How does an antibody grip a surface where oily side chains sit among polar and acidic ones? Burying nonpolar groups is favorable, but polar groups pulled away from water need new partners. This site, spread over a helix, a strand and loops, belongs to a nucleic acid-binding OB-fold protein from Trichococcus.

Target sequence: MPSAVFPRRKQLTKRTCVRIMMLKDVTDMENGICLKGSVEKIKILKLEETPLIRFTLTVDKQEKQNCLIRAHSLDFLYQVTEGNAIVIYGRKNKRNQVVVQKYHVNQK

Starting antibody Fv: VH: QVQLQQSGPRLVRPSQTLSLTCAISGDSITGPLAQWSWIRQSPSRGLEWLGRTFYYKKWNNYYAVSVKSRITVNPDTSRNQFTLQLNSVTPEDTALYYCAREVLRSGSLSYIQYWGQGTLVTVSS VL: QSALTQPASVSGSPGQSITISCTGTSSNIGSSNAVSWYQQHPDKAPKVLLYDVSERASGVSSRFSGSKSGNTASLTISGLQAEDQADYHCSSGTTDNTLVFGGGTKLTVL

Structure prediction before any mutation:
Amino acid sequence: MPSAVFPRRKQLTKRTCVRIMMLKDVTDMENGICLKGSVEKIKILKLEETPLIRFTLTVDKQEKQNCLIRAHSLDFLYQVTEGNAIVIYGRKNKRNQVVVQKYHVNQK
Amino acid sequence: QVQLQQSGPRLVRPSQTLSLTCAISGDSITGPLAQWSWIRQSPSRGLEWLGRTFYYKKWNNYYAVSVKSRITVNPDTSRNQFTLQLNSVTPEDTALYYCAREVLRSGSLSYIQYWGQGTLVTVSS
Amino acid sequence: QSALTQPASVSGSPGQSITISCTGTSSNIGSSNAVSWYQQHPDKAPKVLLYDVSERASGVSSRFSGSKSGNTASLTISGLQAEDQADYHCSSGTTDNTLVFGGGTKLTVL
Repeated sequence: MPSAVFPRRKQLTKRTCVRIMMLKDVTDMENGICLKGSVEKIKILKLEETPLIRFTLTVDKQEKQNCLIRAHSLDFLYQVTEGNAIVIYGRKNKRNQVVVQKYHVNQK
Repeated sequence: QVQLQQSGPRLVRPSQTLSLTCAISGDSITGPLAQWSWIRQSPSRGLEWLGRTFYYKKWNNYYAVSVKSRITVNPDTSRNQFTLQLNSVTPEDTALYYCAREVLRSGSLSYIQYWGQGTLVTVSS
Repeated sequence: QSALTQPASVSGSPGQSITISCTGTSSNIGSSNAVSWYQQHPDKAPKVLLYDVSERASGVSSRFSGSKSGNTASLTISGLQAEDQADYHCSSGTTDNTLVFGGGTKLTVL
């Protein structure tokens, strides 16, 4: 395959996101955003049984996306460290943060 | 208010097993952010973190390399307590032993939020 | 030998500021923001002052501050007071999900 036609890293298509996140179909993506990047700046905003967490996702080059997670956030604290590569799915709020509903991280 | 009450013998002979118990009040041993550990302190080595147990999907343990072959930290959910067992002790294991509650931060890393009052254990003939 | 290196002692006069260093490696302080500091008065258990490098525990004076650069973390105590005379211990998480301590620093307030 010619390297000029394909990026070195695949960007997520709607179909790829549906597969990774185990969504029912592409229509679940119509109101959502799916991003792949590395995790930075994890901060616990509210320390409760279901913590509220803020983090930064660095997408590819230098594009940064602010994220919030509460759904599955205890799992997130145990499974994810800064520097990990993850795929997130969620919706943007009024402050342009992605409110994460699902994520996938490869454990080593 | 979380409180940690330690108990166990103060004198142990060389080659025997050191056993200490930490009873927890004001929190559950299976609490989602809590991790339960043992630390010791001696004049020659200062503070040494020994290991922890915690519940996440199953019981998990991490131990310091220096004691990993001899240590076990066991939870007892029915009594809301956890124990230290350190096998094959020598006089070098003489120290003030603390149990502790650690708080999860990120990636299973934590800090020590509460300390027990300490139990001086002497290993001597 | 302690995994983290602290000065054995430091001293200062009331009202001054002092800094205690804590130097580790890329496998602990260099790779982890799980850096914490503990104050220990004679015959007492340690108590947490700072966690996550610079976050103060509940009830801890703003005179205590922390930072990290590379493999070195620092505790700064400003406006020294007599009650600050104590032992100070640093700690860091490791890449193996354990904790390690420094050797401790005795602070004398002159």

All structures and outcomes here are computed, and none has been confirmed by experiment. Antibody residues are marked heavy or light, and numbering runs sequentially along each chain.

## Variant 1: heavy 56

What does heavy Tyr56Asn do in CDR-H2?

Result: Predicted binding is far weaker. The tyrosine hydrogen-bonds to Asp75 and Gln79 of the target helix and rests against its Asp75 and Tyr78. With asparagine, the antibody cannot be placed reliably on the target. The short amide probably lacks both the reach and the surface of the ring.

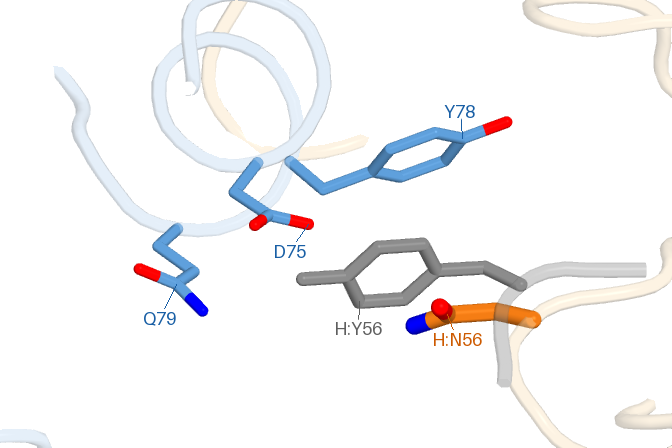
Heavy Tyr56Asn overlaid on the earlier pose, with the old side chain gray, the new one orange, and target Asp75, Tyr78 and Gln79 blue. Each close-up shows one of several predicted models, with close polar atoms joined by dashes; the description keeps to bonds found in a majority of the models.

## Variant 2: heavy 103 and 104

How do heavy Val103Asp and Leu104Val fare together in CDR-H3?

Result: Predicted binding is about the same. Heavy Val103 only grazes target Leu47, so the aspartate, which finds no stable partner, gives up little. Shortening heavy 104 keeps target Leu77 but releases Tyr78, and heavy Leu33 loses target Leu74. The starting design stays.

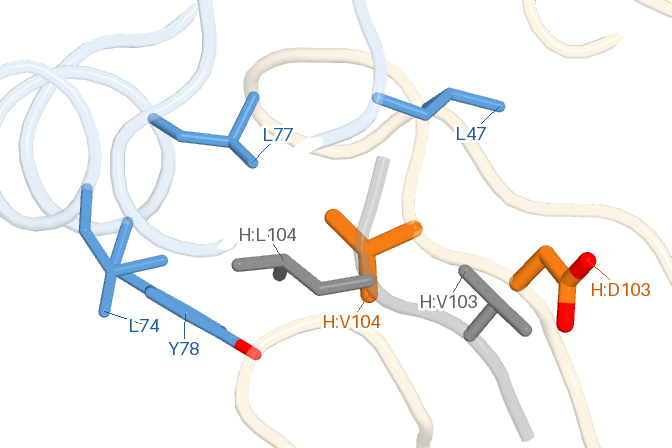
Heavy Val103Asp and Leu104Val with target Leu47, Leu74, Leu77 and Tyr78.

## Variant 3: heavy 103

What happens with heavy Val103Phe?

Result: It is expected to help, and joins the best design so far. Where valine skims target Leu47, the ring lies against both Leu47 and Ile44. Heavy Leu33 trades target Leu47 for Tyr78, gaining a backbone hydrogen bond there. Fuller coverage of this nonpolar patch plausibly explains the gain.

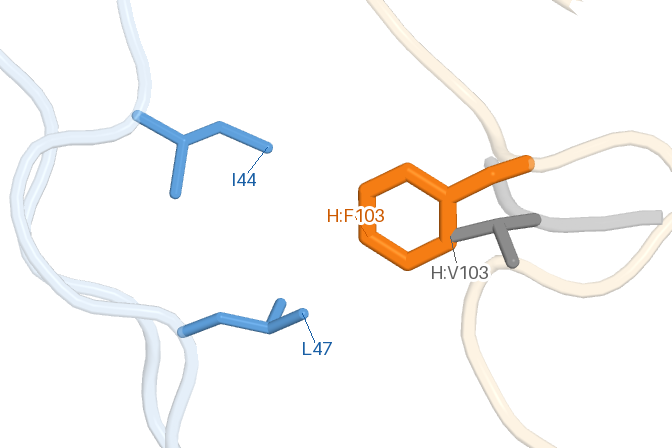
Heavy Val103Phe beside target Ile44 and Leu47.

## Variant 4: heavy 106

How does heavy Ser106Arg, also in CDR-H3, compare?

Result: Little change in binding is predicted, and serine stays. Arginine keeps the contact with target Ile42, reaches Thr81 and forms a salt bridge with Glu82. The cost of dehydrating the charges and ordering a long side chain may offset their attraction.

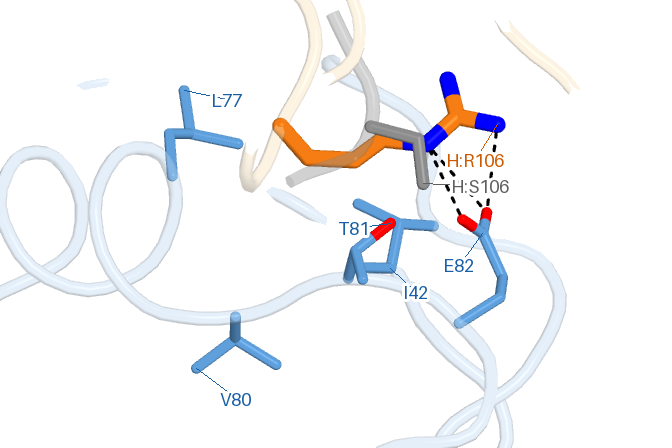
Heavy Ser106Arg with target Ile42, Thr81 and Glu82.

## Variant 5: heavy 56

What follows from heavy Tyr56Arg?

Result: This mutation is expected to hurt greatly. Tyrosine fits against target Asp75, Tyr78 and Gln79, whereas the arginine variant has no dependable modelled placement. Arginine could in principle pair with the aspartate, but like asparagine it does not replace tyrosine, suggesting that hydrogen-bonding ability without the ring is insufficient.

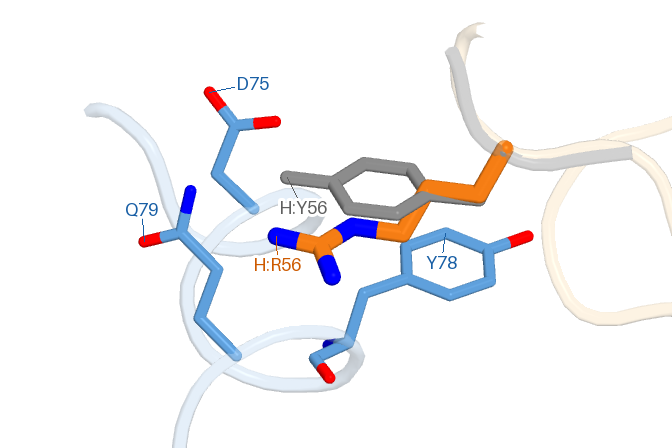
Heavy Tyr56Arg overlaid on the earlier pose, with target Asp75, Tyr78 and Gln79.

## Variant 6: light 33

What does light Asn33Met do in CDR-L1?

Result: Predicted binding holds level, and the mutation is not kept. Asparagine only brushes target Glu82, and methionine makes no lasting contact, so little seems to be at stake in this exchange.

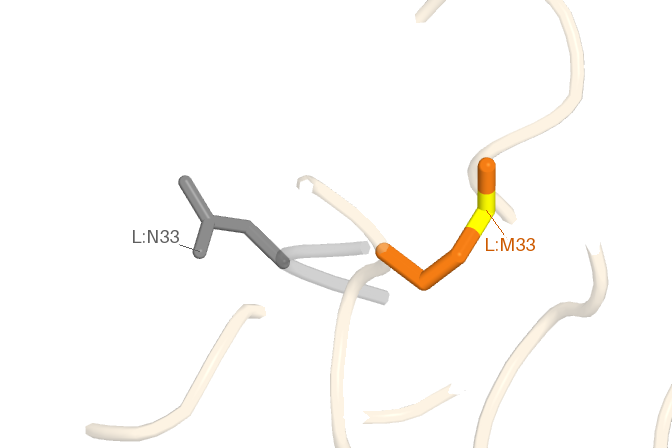
Light Asn33Met, with the old antibody overlaid on the new pose and no target residue near enough to draw.

## Variant 7: light 32

How does the neighboring mutation light Ser32Tyr fare?

Result: Stronger binding is predicted, and the tyrosine is carried forward with heavy Phe103. Serine has no regular partner, but the larger ring reaches Thr81 in a target loop. Heavy Leu109 now meets that threonine too, so the benefit may come from both chains covering it.

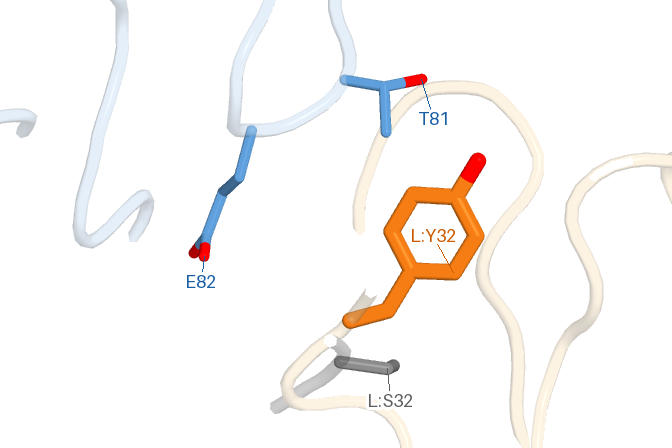
Light Ser32Tyr near target Thr81 and Glu82.

## Variant 8: heavy 54 and 56

What happens when heavy Phe54Tyr and Tyr56Phe swap the aromatic residues of CDR-H2?

Result: Predicted binding is weaker. Heavy 54 still lies against target Tyr78, and heavy 56 still covers target Asp75, Tyr78 and Gln79. Without its hydroxyl, however, heavy 56 loses the hydrogen bonds to target Asp75 and Gln79. That is the likely cost, although this variant alone cannot separate the mutations.

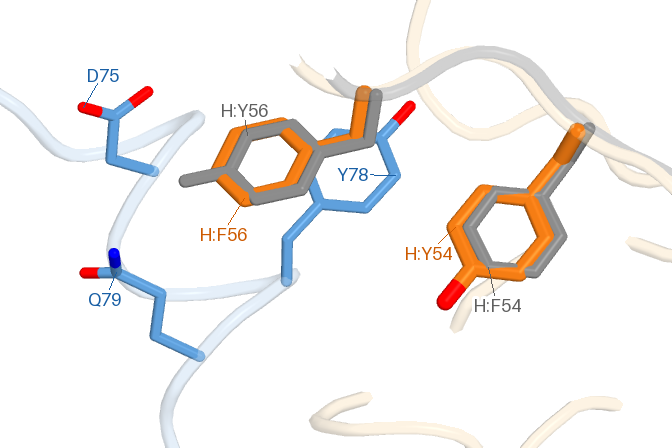
Heavy Phe54Tyr and Tyr56Phe with target Asp75, Tyr78 and Gln79.

## Variant 9: heavy 57 and 106

What is the effect of heavy Lys57Pro with heavy Ser106Gly?

Result: The pair is expected to hurt badly. Proline gives up lysine's faint contact with target Asp75 and Gln79, and adjacent heavy Tyr56 loses Gln79, hydrogen bond included. Glycine replaces serine's contact on target Ile42 with glancing touches of Ile42, Leu77, Val80 and Thr81. Proline might distort CDR-H2 and glycine might loosen CDR-H3, but their shares are unknown.

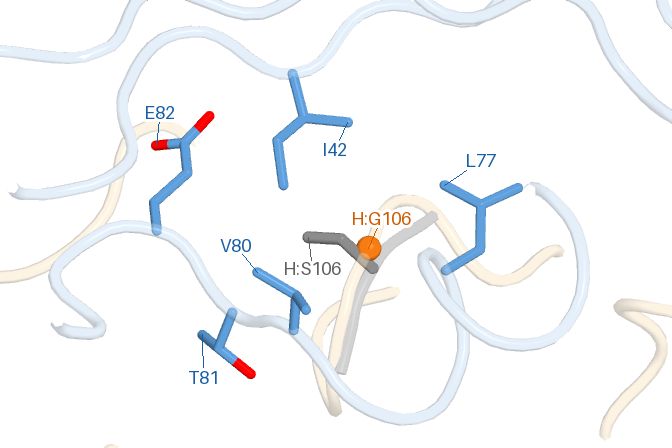
Heavy Ser106Gly with target Ile42, Leu77, Val80 and Thr81.

## Variant 10: heavy 54

What does heavy Phe54Tyr do alone?

Result: Predicted binding is essentially unchanged, and phenylalanine stays. Either ring sits against target Tyr78. Since the added hydroxyl is tolerated, the loss in variant 8 points to heavy Tyr56Phe and its missing hydrogen bonds.

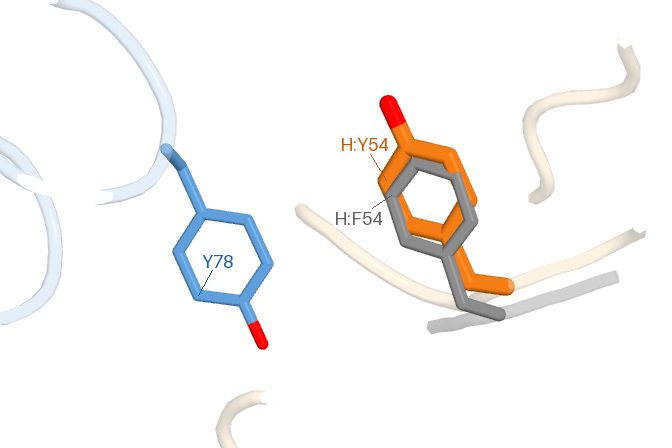
Heavy Phe54Tyr beside target Tyr78.

## Variant 11: heavy 104 and 106

How do heavy Leu104Met and Ser106Asp fare together?

Result: Much weaker binding is predicted. Methionine retains leucine's contact with target Tyr78 and adds Leu77. Aspartate keeps target Ile42 and adds Thr81, but brings a negative charge close to Glu82. Repulsion is a reasonable explanation, though neither mutation is tested alone.

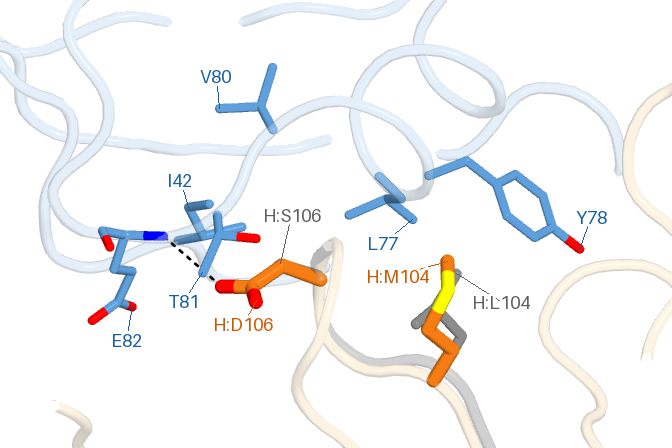
Heavy Leu104Met and Ser106Asp with target Ile42, Leu77, Tyr78, Thr81 and Glu82.

## Variant 12: heavy 35 and 112

What comes of heavy Gln35Arg in CDR-H1 with heavy Ile112Gln in CDR-H3?

Result: Together they are expected to hurt severely. Neither position holds a contact with the target before or after, yet heavy Leu109 and light Tyr32 both lose target Thr81. Direct contacts do not explain this; the mutations may disturb how the loops are supported.

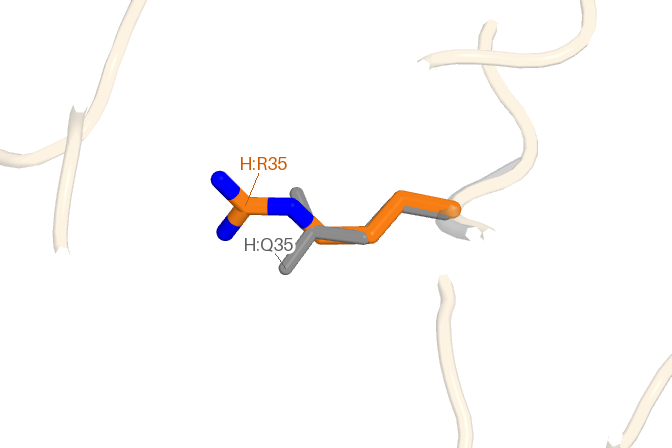
Heavy Gln35Arg, with no target residue close enough to show.

## Variant 13: heavy 33 and 56

What if heavy Leu33Phe in CDR-H1 accompanies heavy Tyr56Phe?

Result: Binding is predicted to weaken. Heavy Phe33 keeps target Leu74 and Leu77 and gains Leu47 and Pro51, but holds Tyr78 only through the backbone hydrogen bond. Heavy Leu104 gains target Leu77, while heavy Leu109 loses target Thr81. Heavy 56 again forfeits its hydrogen bonds, which could account for the decline and leaves the effect of heavy Leu33Phe unresolved.

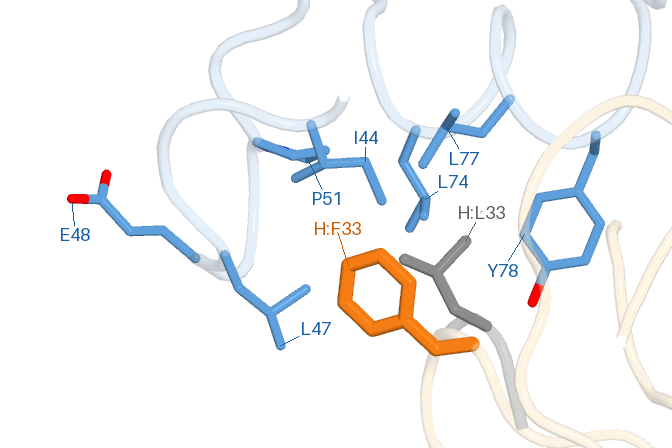
Heavy Leu33Phe among target Leu47, Pro51, Leu74, Leu77 and Tyr78.

## Variant 14: heavy 106 and light 96

How does heavy Ser106Arg fare alongside light Asp96Asn in CDR-L3?

Result: Predicted binding is stronger, and both mutations enter the best design so far. Arginine keeps target Ile42 and adds the salt bridge to Glu82, while heavy Phe103 loses target Ile44. Light 96 has no stable target contact in either form, although removing its negative charge could suit a site with acidic residues. Arginine alone is neutral in variant 4, which lacks light Tyr32, so the gain cannot be assigned to either mutation.

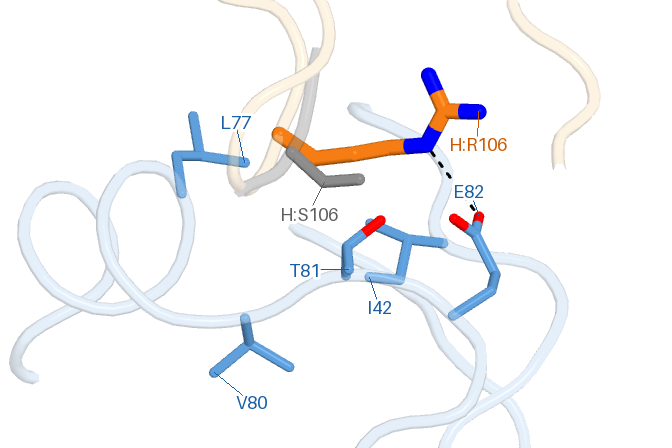
Heavy Ser106Arg shown with target Ile42, Thr81 and Glu82.

## Variant 15: heavy 105

What does heavy Arg105Leu do in CDR-H3?

Result: No appreciable effect on binding is expected, and arginine stays. Both side chains merely skim target Ile44 and Leu77. Leucine suits those neighbors chemically, but apparently makes too little contact to benefit.

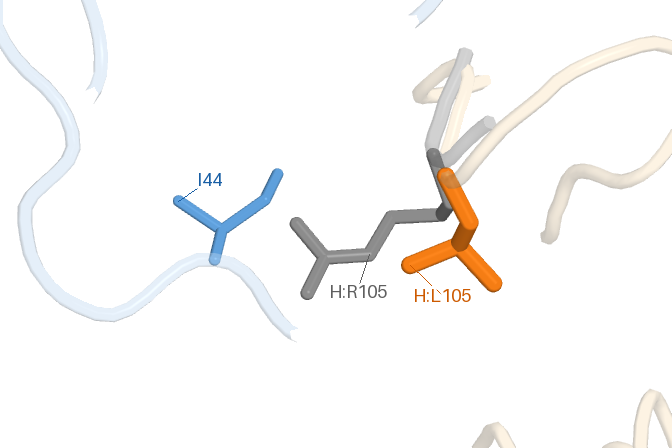
Heavy Arg105Leu near target Ile44.

## Variant 16: heavy 107

What happens with heavy Gly107Tyr in the same loop?

Result: Predicted binding is far weaker. Glycine's backbone hydrogen-bonds to the backbones of target Leu77 and Val80. Tyrosine adds contact with target Gln79 and Thr81 but loses the Val80 bond. Heavy Arg105 settles against target Ile44, while heavy Tyr56 no longer rests on target Asp75. Glycine probably permits a close backbone approach that the bulky ring disrupts.

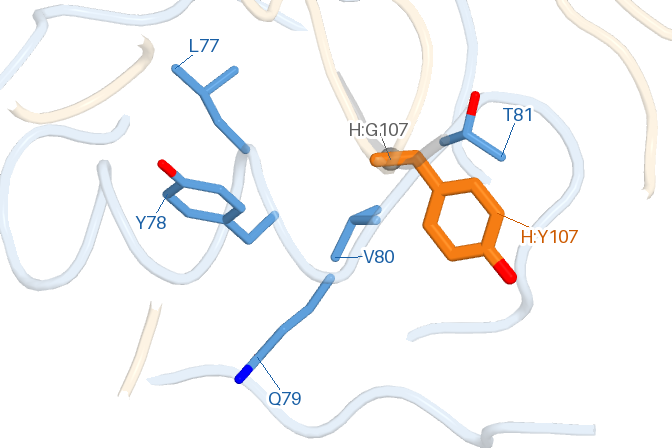
Heavy Gly107Tyr with target Leu77, Gln79, Val80 and Thr81.

## Variant 17: heavy 57

How does heavy Lys57Thr in CDR-H2 compare?

Result: Predicted binding hardly moves, and lysine stays. Threonine drops the marginal contacts with target Asp75 and Gln79. They seem dispensable, so variant 9 more likely suffers from proline, glycine or both than from losing lysine.

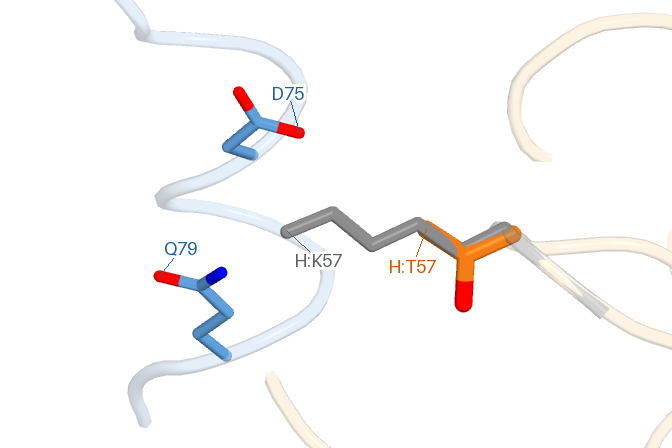
Heavy Lys57Thr near target Asp75 and Gln79.

## The overall best design

Variant 14 ranks highest, carrying heavy Val103Phe and Ser106Arg with light Ser32Tyr and Asp96Asn. Its predicted binding is far stronger than that of the start, and its interface is modelled with moderate confidence.

Final sequence: VH: QVQLQQSGPRLVRPSQTLSLTCAISGDSITGPLAQWSWIRQSPSRGLEWLGRTFYYKKWNNYYAVSVKSRITVNPDTSRNQFTLQLNSVTPEDTALYYCAREFLRRGSLSYIQYWGQGTLVTVSS VL: QSALTQPASVSGSPGQSITISCTGTSSNIGSYNAVSWYQQHPDKAPKVLLYDVSERASGVSSRFSGSKSGNTASLTISGLQAEDQADYHCSSGTTNNTLVFGGGTKLTVL

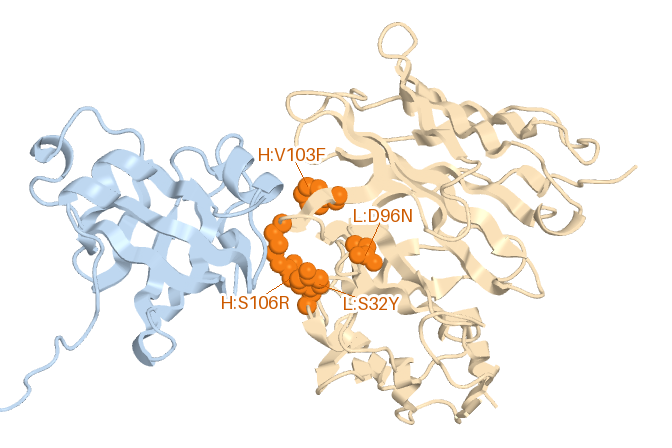
The final complex, with the target pale blue, the antibody pale orange and side chains that differ from the start as orange spheres.

## What does this target want from a binder?

The predictions favor nonpolar cover for the target helix at Leu74, Leu77 and Tyr78, supplied by heavy Pro32, Leu33, Phe54 and Leu104, with tyrosine also acceptable at heavy 54. Aromatic rings at heavy 103 and light 32 extend that cover to target Leu47 and Thr81.

For polar contacts, they favor tyrosine at heavy 56, whose ring lies on the helix while its hydroxyl serves target Asp75 and Gln79, and glycine at heavy 107, bonded to the backbone of target Leu77 and Val80. Arginine at heavy 106 complements target Glu82, though a predicted gain appears only with light Asn96 and Tyr32 present.

The predictions argue against replacing heavy Tyr56 or adding bulk at heavy 107. Less certainly, because the evidence comes from paired mutations, they disfavor an acid near target Glu82, proline at heavy 57 with glycine at heavy 106, and heavy Gln35Arg with Ile112Gln, even though those last positions make no steady contact with the target.